Scientist: The target is a GCN5-related N-acetyltransferase from the Bacteroidota/Chlorobiota group: MPARTQQLTGALEIREGLEGLTPGRIMTLYRRAPLLRPVDDPRRVWQMFENSSLVLTAWHDGRLVGIARVLTDGVLYSYLCDLAVEPDVQGLGIGRRLIEAVLERCRGTELVLRDSDISAGFYARLGFERVHNAWMRRA

The starting nanobody, numbered sequentially along its chain, is: QLQLVESGGGLVQAGGSMRLSCAASGSIIDYNMGWHRQAPGKQRELVAAINDRYTYYDDSVKGRFTISRDNTKNTVYLQMNSLKVEDTAVYYCARHSGLAIDKDYWGQGTQVTVSS

Modelled complex:
């Protein structure tokens, strides 16, 4: 699949797919964000991405600055697994643009995510609502 | 407003141990909690992090530092063993956004000084 590039504001690009990604770039971004995942083996990190239905990346002046990783059936249900943005560019709307791109690509599905307390206002402004009927079995 | 208060810093000889605490005024159970440090003239760097499933350690501290938490006390700890002069820094506790797209909460920091 060819990468899909979107120029949003000056030097910012949003791409779809795995072009330009490496396990090292992903792991560096995740550590710096930080976004904790229980995987420090590059091959397993890559498998996570290869098995994801939708991956969006944000690039600023050629540098990877954001990732959104999604599992979706494209019809009914989507789960936003990861959203990570480089700390030195947080507050520039990159996270919002990634989520808006996810919402566009996953139009017509129910998009589920886990948040923190300080993120709840952000998601509410994007039209998300809290649900109270979810269960989780710890791994 | 969530408040984070670090304690436990001070002066310690190289090879020694020290335990830092970070008391949160609210729940930490569903969040990534992190310890960062900033040495003089350097950028702040992530040292260790913990959530409900796993931990992370920077390579420079792996095997020497242990992060832990007590969810009932909303407190995060950093046990620092085999301290080196290069561990000298201000240590900050943080509660990170689960998706890293908005802002984190930070404590005021506690100084750790390791003398040779």
């Amino acid at each position: 699949m060819p990468a899909r590039t979107q120029q949003l504001t000056g030097a910012l690009e949003i791409r779809e797919g795995l072009e330009g990604l490496t396990p090292g770039r992903i792991m560096t971004l995740y550590r710096r964000a930080p976004l904790l995942r229980p995987v420090d083996d590059p091959r397993r990190v890559w498998q996570m991405f290869e098995n994801s239905s939708l991956v969006l990346t944000a690039w600023h002046d050629g540098r990877l600055v954001g990732i959104a990783r999604v599992l979706t059936d494209g019809v009914l249900y989507s789960y936003l697994c990861d959203l990570a943005v480089e700390p030195d560019v947080q507050g520039l709307g990159i996270g919002r643009r990634l989520i808006e791109a996810v919402l566009e690509r996953c139009r017509g599905t129910e998009l589920v995510l886990r948040d923190s307390d300080i993120s709840a206002g952000f998601y509410a402004r994007l039209g998300f609502e809290r649900v109270h009927n979810a269960w989780m079995r710890r791994a | 407003q969530l408040q984070l208060v670090e304690s436990g810093g001070g002066l310690v000889q190289a090879g020694g141990s020290m335990r830092l605490s970070c008391a949160a005024s609210g729940s930490i159970i569903d969040y990534n909690m992190g310890w960062h440090r900033q040495a003089p003239g350097k950028q702040r760097e992530l040292v260790a992090a913990i959530n409900d499933r796993y931990t992370y350690y920077d390579d420079s501290v792996k095997g020497r530092f242990t992060i832990s938490r007590d969810n009932t006390k909303n407190t995060v700890y950093l046990q620092m063993n085999s301290l080196k002069v290069e561990d000298t820094a201000v240590y900050y506790c943080a509660r990170h956004s689960g998706l890293a797209i908005d802002k984190d909460y930070w404590g005021q920091g506690t100084q750790v000084t390791v003398s040779s």

Colleague: The structures and binding effects here are model predictions, so experiments might show something different.

Scientist: The first variant changes binder Tyr31 to Asp and Ile101 to Gly. In CDR1, Tyr31 rests against target Ser116 and Asp117, hydrogen-bonding to the latter's backbone. In CDR3, Ile101 contacts target Leu83, Gly95, Phe122 and Tyr123. Do you estimate that this strengthens, weakens or preserves binding?

Colleague: Weakens, by this estimate. No reliable pose emerges. Glycine may leave a hydrophobic patch uncovered, but this pair doesn't separate the effects.

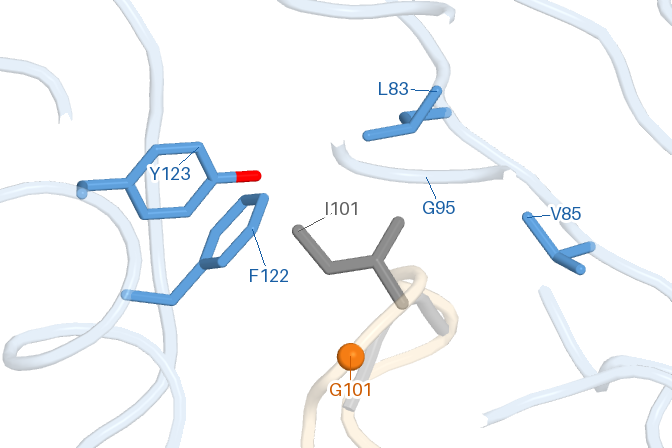
Binder Ile101 to Gly, overlaid on the earlier pose, with the old residue gray, the new orange, and target Leu83, Phe122 and Tyr123 blue. These views use one predicted model apiece and draw its polar contacts as dashes; only those that persist from model to model count as bonds in the text.

Scientist: Is Tyr31 to His with Ser97 to His likely to strengthen binding? Binder Ser97, in CDR3, only grazes target Ser116, Ile118 and Ser119.

Colleague: No, it probably weakens it. The binder's placement is uncertain, so crowding of that target loop is only a guess.

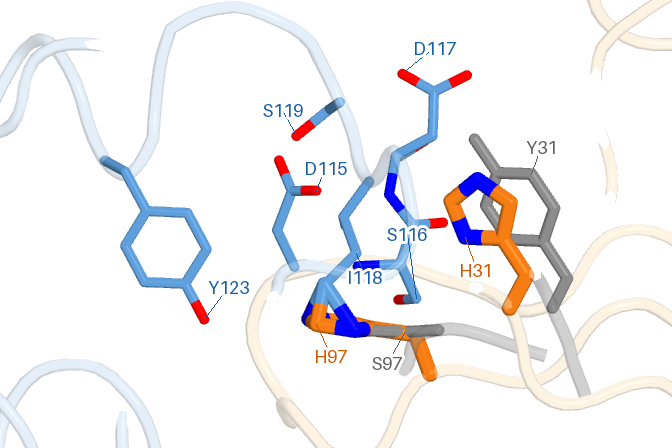
Binder Tyr31 to His and Ser97 to His, beside target Asp115 through Ser119.

Scientist: In CDR2, Tyr54 lies against target Leu36, Arg37 and Pro38, hydrogen-bonding to the Leu36 backbone. In CDR3, Lys103 brushes target Ile118. Does Tyr54 to Phe with Lys103 to Leu render the binder less effective?

Colleague: Yes, less effective in the prediction, with no dependable pose. Phenylalanine lacks tyrosine's hydroxyl, but losing the lysine could also be responsible.

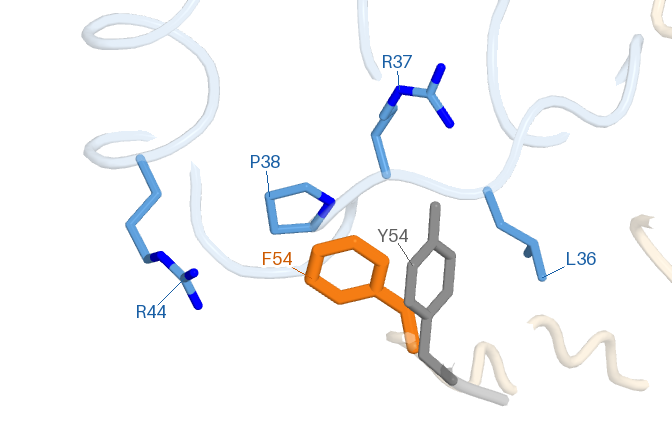
Binder Tyr54 to Phe, with target Leu36, Arg37 and Pro38.

Scientist: Would a variant with Tyr31 to His and Ala100 to Tyr outcompete the running best? Ala100, in CDR3, lightly touches target Ala33, Leu83, Ala84, Val85 and Gln90.

Colleague: No, it is predicted to lose, and its contacts are unresolved. Tyrosine may be too bulky there, though His31 also appears in an earlier losing variant.

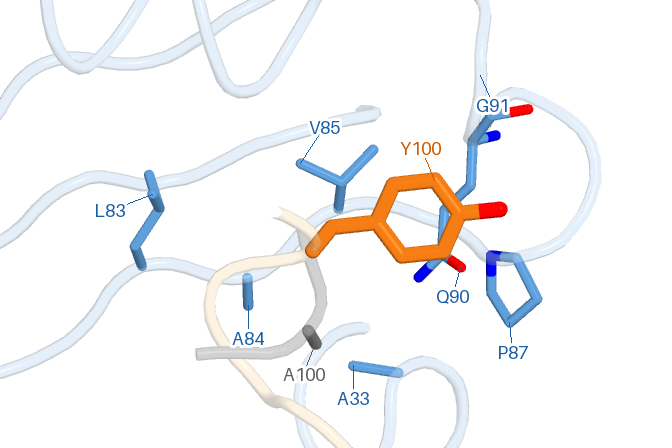
Binder Ala100 to Tyr, overlaid on the earlier pose, with target Ala33, Leu83, Val85 and Gln90.

Scientist: Take Tyr54 to Gly alone, at the ring lying on target Leu36 through Pro38. This variant and the running best bind about equally: true or false?

Colleague: False; it is predicted to bind far worse, and cannot be placed reliably. Removing the ring probably sacrifices packing, and glycine may also loosen CDR2.

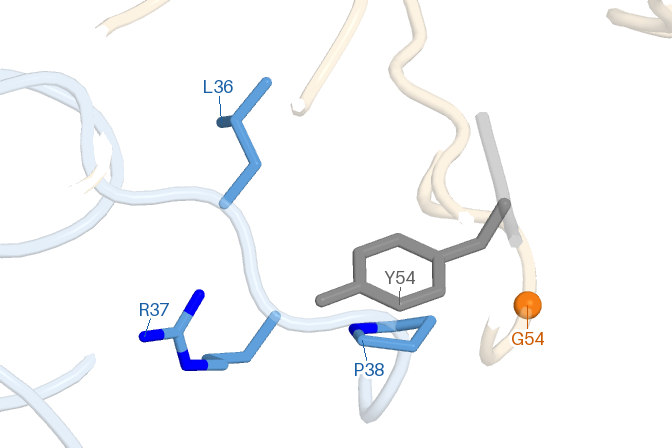
Binder Tyr54 to Gly, with target Leu36, Arg37 and Pro38.

Scientist: Flanking Tyr54 in CDR2, Asp52 forms salt bridges with target Arg114 and Arg138, and Tyr56 leans on target Arg31. With Asp52 to Asn, Tyr54 to Ile and Tyr56 to Glu, would the binder hold on more firmly?

Colleague: No, less firmly, as modelled. Without a trustworthy pose, I can only suggest that losing the bridging charge or either ring contributes.

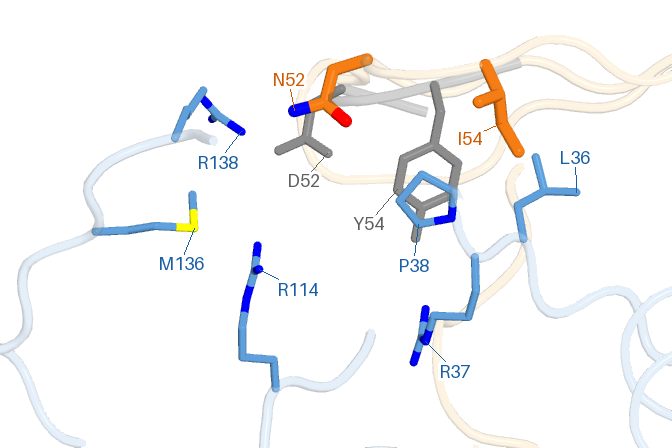
Binder Tyr54 to Ile and Asp52 to Asn, with target Leu36, Pro38, Arg114 and Arg138.

Scientist: What is your estimate for Tyr31 to Asp alone, replacing the ring against target Ser116 and Asp117: does it strengthen, weaken or preserve binding?

Colleague: Strengthens, by this estimate, and it becomes the running best. Asp31 hydrogen-bonds to target Ser116, while binder Arg95 and Ser97 gain contact with target Ile118. A short polar side chain may let these loops settle together. This also points to Ile101 to Gly as the first variant's liability.

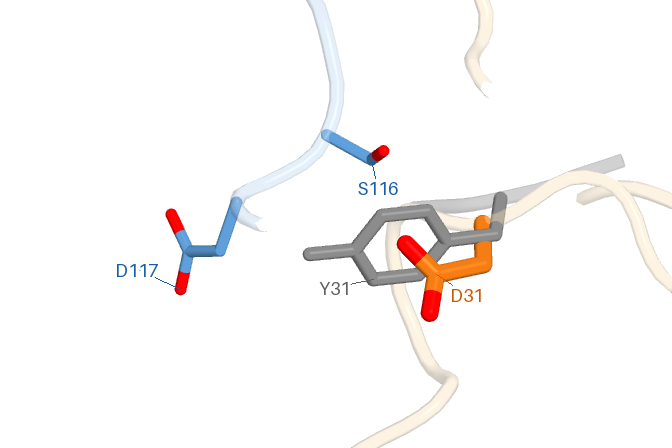
Binder Tyr31 to Asp, with target Ser116 and Asp117.

Scientist: With Asp31 carried forward, is Lys103 to Pro likely to strengthen binding? The lysine just skims target Ile118.

Colleague: No, it is predicted to weaken it. Proline only grazes target Gln90, and such light contacts don't explain the loss.

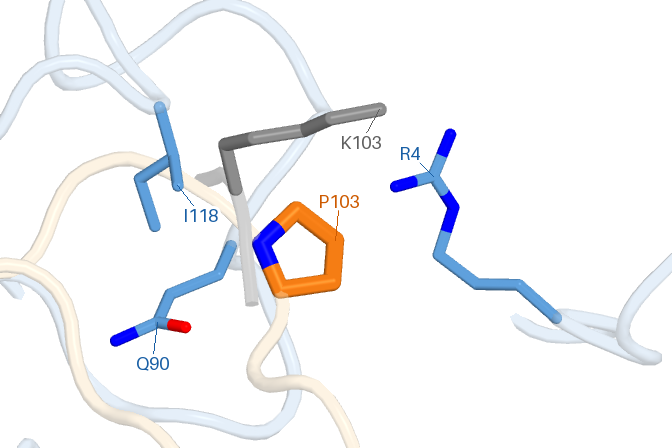
Binder Lys103 to Pro, with target Arg4, Gln90 and Ile118.

Scientist: Binder Asp31 bonds to target Ser116, and Tyr56 meets target Arg31. Leu99, in CDR3, nestles among target Leu80, Asp82, Leu83, Leu113 and Asp115, its backbone hydrogen-bonding to Asp115. Do Asp31 to Asn, Tyr56 to Ser and Leu99 to Pro render the binder less effective?

Colleague: Yes, less effective, as computed, and the pose shifts. Asn31 bonds to the target's Ser116 backbone, Ser56 brushes target Leu36, and Pro99 keeps only target Leu83. Binder Ala100 gains target Phe122, but Ile101 leaves target Leu83, and the backbone bonds from binder Gly98 and Ala100 to target Asp115 and Leu83 disappear. Proline, rigid and lacking an amide hydrogen, may distort CDR3, though it isn't tested alone.

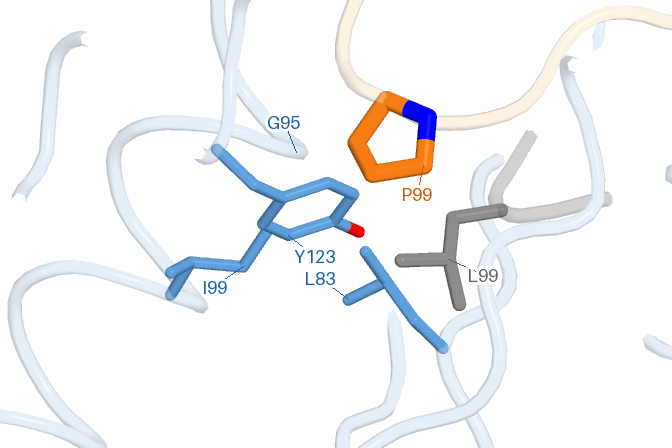
Binder Leu99 to Pro, the old binder overlaid on the new pose, with target Leu83, Gly95, Ile99 and Tyr123.

Scientist: Would Tyr54 to Phe with Leu99 to Phe outcompete the running best? The tyrosine covers target Leu36 through Pro38, and the leucine fills that site by target Leu83.

Colleague: No, it is expected to lose by a wide margin, with no clear pose. A rigid ring may not fit where leucine does, although the missing hydroxyl could contribute.

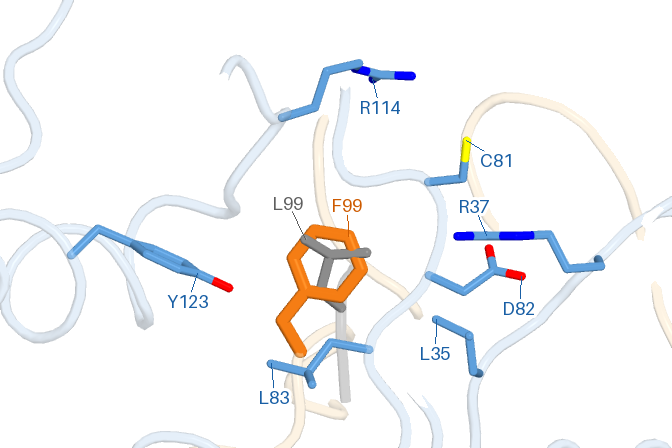
Binder Leu99 to Phe, with target Leu35, Asp82, Leu83 and Tyr123.

Scientist: In CDR3, His96 sits against target Pro34, and Asp104 forms a salt bridge with target Arg4. A variant with His96 to Trp and Asp104 to Ala binds about as well as the running best: true or false?

Colleague: False; it is predicted to bind better, and both mutations carry forward. Trp96 covers target Pro34 and Leu36 and hydrogen-bonds to the Pro34 backbone. Ala104 makes no lasting contact, while binder Ser97 gains a hydrogen bond to target Ser119. The larger ring plausibly outweighs the lost bridge, but neither mutation is isolated.

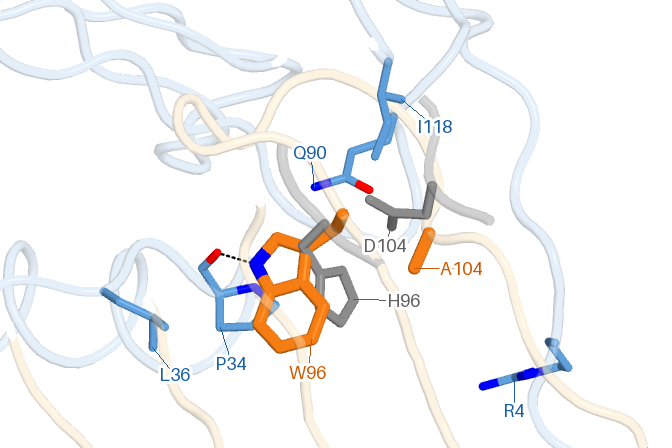
Binder His96 to Trp and Asp104 to Ala, with target Arg4, Pro34 and Leu36.

Scientist: Binder Asp31 still bonds to target Ser116, Ile101 contacts target Leu83, Gly95 and Phe122, and neighboring Asp102 grazes target Gln90. With Asp31 to Thr, Ile101 to Asp and Asp102 to Thr, would the binder hold on more firmly?

Colleague: No, far less firmly, as modelled. Thr31 and Thr102 only brush those partners, and Asp101 keeps just target Phe122. Binder Asp30 trades target Ser116 for a salt bridge with Arg114, while binder Asn32 and Trp96 lose target Leu36. Placing a charge on a hydrophobic patch is a likely cost, as is losing Asp31's hydrogen bond.

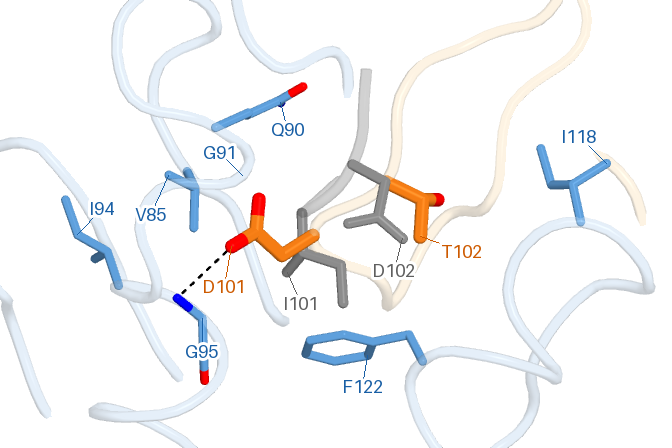
Binder Ile101 to Asp and Asp102 to Thr, with target Gln90, Gly95 and Phe122.

Scientist: Binder Asp52 bridges target Arg114 and Arg138, Tyr54 covers target Leu36 through Pro38, and Tyr56 now skims that leucine. Do you estimate that Asp52 to Ser, Tyr54 to Phe and Tyr56 to Asn strengthen, weaken or preserve binding?

Colleague: They preserve it, by this estimate, so the running best stays. Phe54 keeps the ring's contacts, and Asn56 settles on target Leu36 as binder Trp96 leaves it. Ser52 loses the bridges, but new ones join binder Asp30 to target Arg114 and binder Lys62 to target Asp40. Binder Arg53 also escapes the like charge of target Arg138. These changes may cancel out.

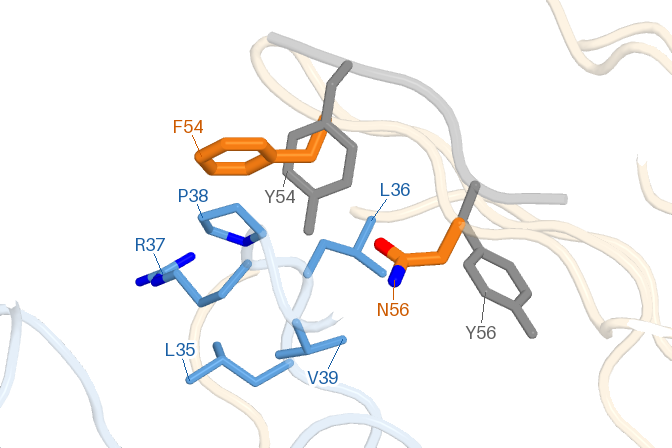
Binder Tyr54 to Phe and Tyr56 to Asn, with target Leu35 through Val39.

Scientist: Are Gly98 to Leu, Ile101 to Phe and Lys103 to Pro together likely to strengthen binding? In CDR3, Gly98's backbone bonds to target Asp115, Ile101 meets target Leu83, Gly95 and Phe122, and Lys103 now brushes target Gln90.

Colleague: Yes, the predicted gain is large, and all three are kept. Leu98 rests on target Asp115, with backbone bonds to it and Ser116. Phe101 retains isoleucine's partners and adds target Val85 and Tyr123. Pro103 lies against target Gln90 and Gly91. Binder Asp30 and Asp102 gain hydrogen bonds to target Ser116 and Gly91, though Leu99 loses target Leu113. Phenylalanine probably fills the hydrophobic patch better, but credit belongs to the combination. Since proline alone is unfavorable earlier, it may suit this altered loop or merely be tolerated.

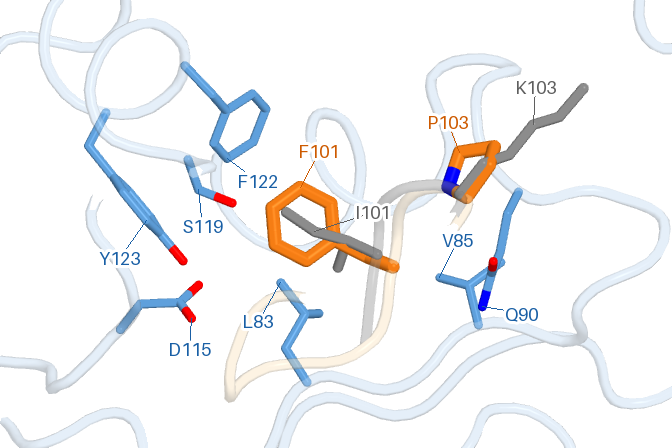
Binder Ile101 to Phe and Lys103 to Pro, with target Leu83, Val85, Gln90, Phe122 and Tyr123.

Scientist: Binder Asp31 bonds to target Ser116 and touches Ile118, while Arg53, in CDR2, sits near the like charges of target Arg114 and Arg138. Does Asp31 to His with Arg53 to Tyr render the binder less effective?

Colleague: Yes, less effective in the prediction. His31 touches both partners without the hydrogen bond, and Tyr53 lies on target Met136 and Arg138. Binder Asp52 loses its salt bridges, and Ser97 its bond to target Ser119. Those losses probably outweigh any relief from repulsion.

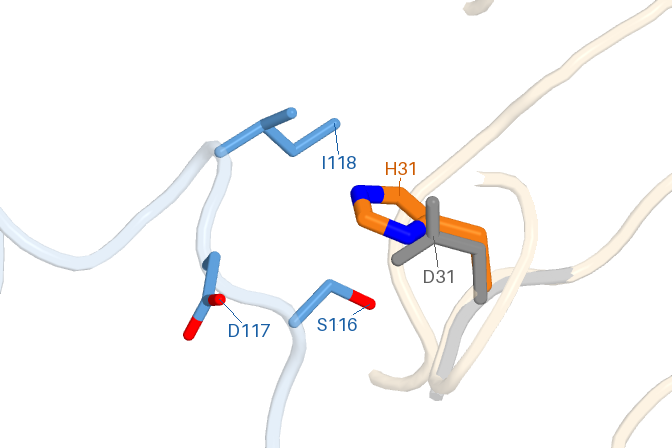
Binder Asp31 to His, with target Ser116, Asp117 and Ile118.

Scientist: Which design comes out best overall?

Colleague: The one carrying Tyr31 to Asp, His96 to Trp, Gly98 to Leu, Ile101 to Phe, Lys103 to Pro and Asp104 to Ala, predicted to bind far better than the start, with a confidently modelled interface: QLQLVESGGGLVQAGGSMRLSCAASGSIIDDNMGWHRQAPGKQRELVAAINDRYTYYDDSVKGRFTISRDNTKNTVYLQMNSLKVEDTAVYYCARWSLLAFDPAYWGQGTQVTVSS

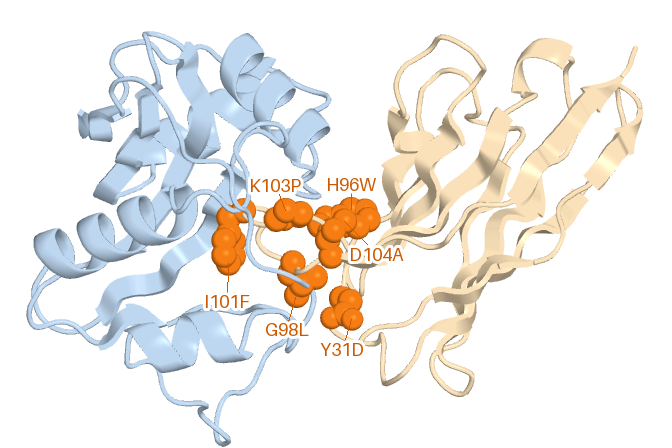
The whole final complex, target pale blue and binder pale orange, with side chains that differ from the start as orange spheres.

Scientist: What does this target want from a binder?

Colleague: The predictions favor a CDR3 that combines hydrophobic packing with backbone hydrogen bonds: tryptophan at 96 against target Pro34, leucines at 98 and 99 along target Asp115, a small Ala100 bonded to the target strand at Leu83 and Val85, and phenylalanine at 101 by target Phe122 and Tyr123. Most of these preferences are inferred from combined mutations.

Single mutations support aspartate at 31, facing target Ser116, and keeping the ring at 54, over target Leu36 through Pro38, where phenylalanine is tolerated in one combination. An acidic partner for target Arg114 or Arg138 also seems useful. The predictions disfavor glycine at binder position 54 and proline at 103 on its own and, less certainly, glycine or aspartate at 101, proline or phenylalanine at 99, and histidine at 31.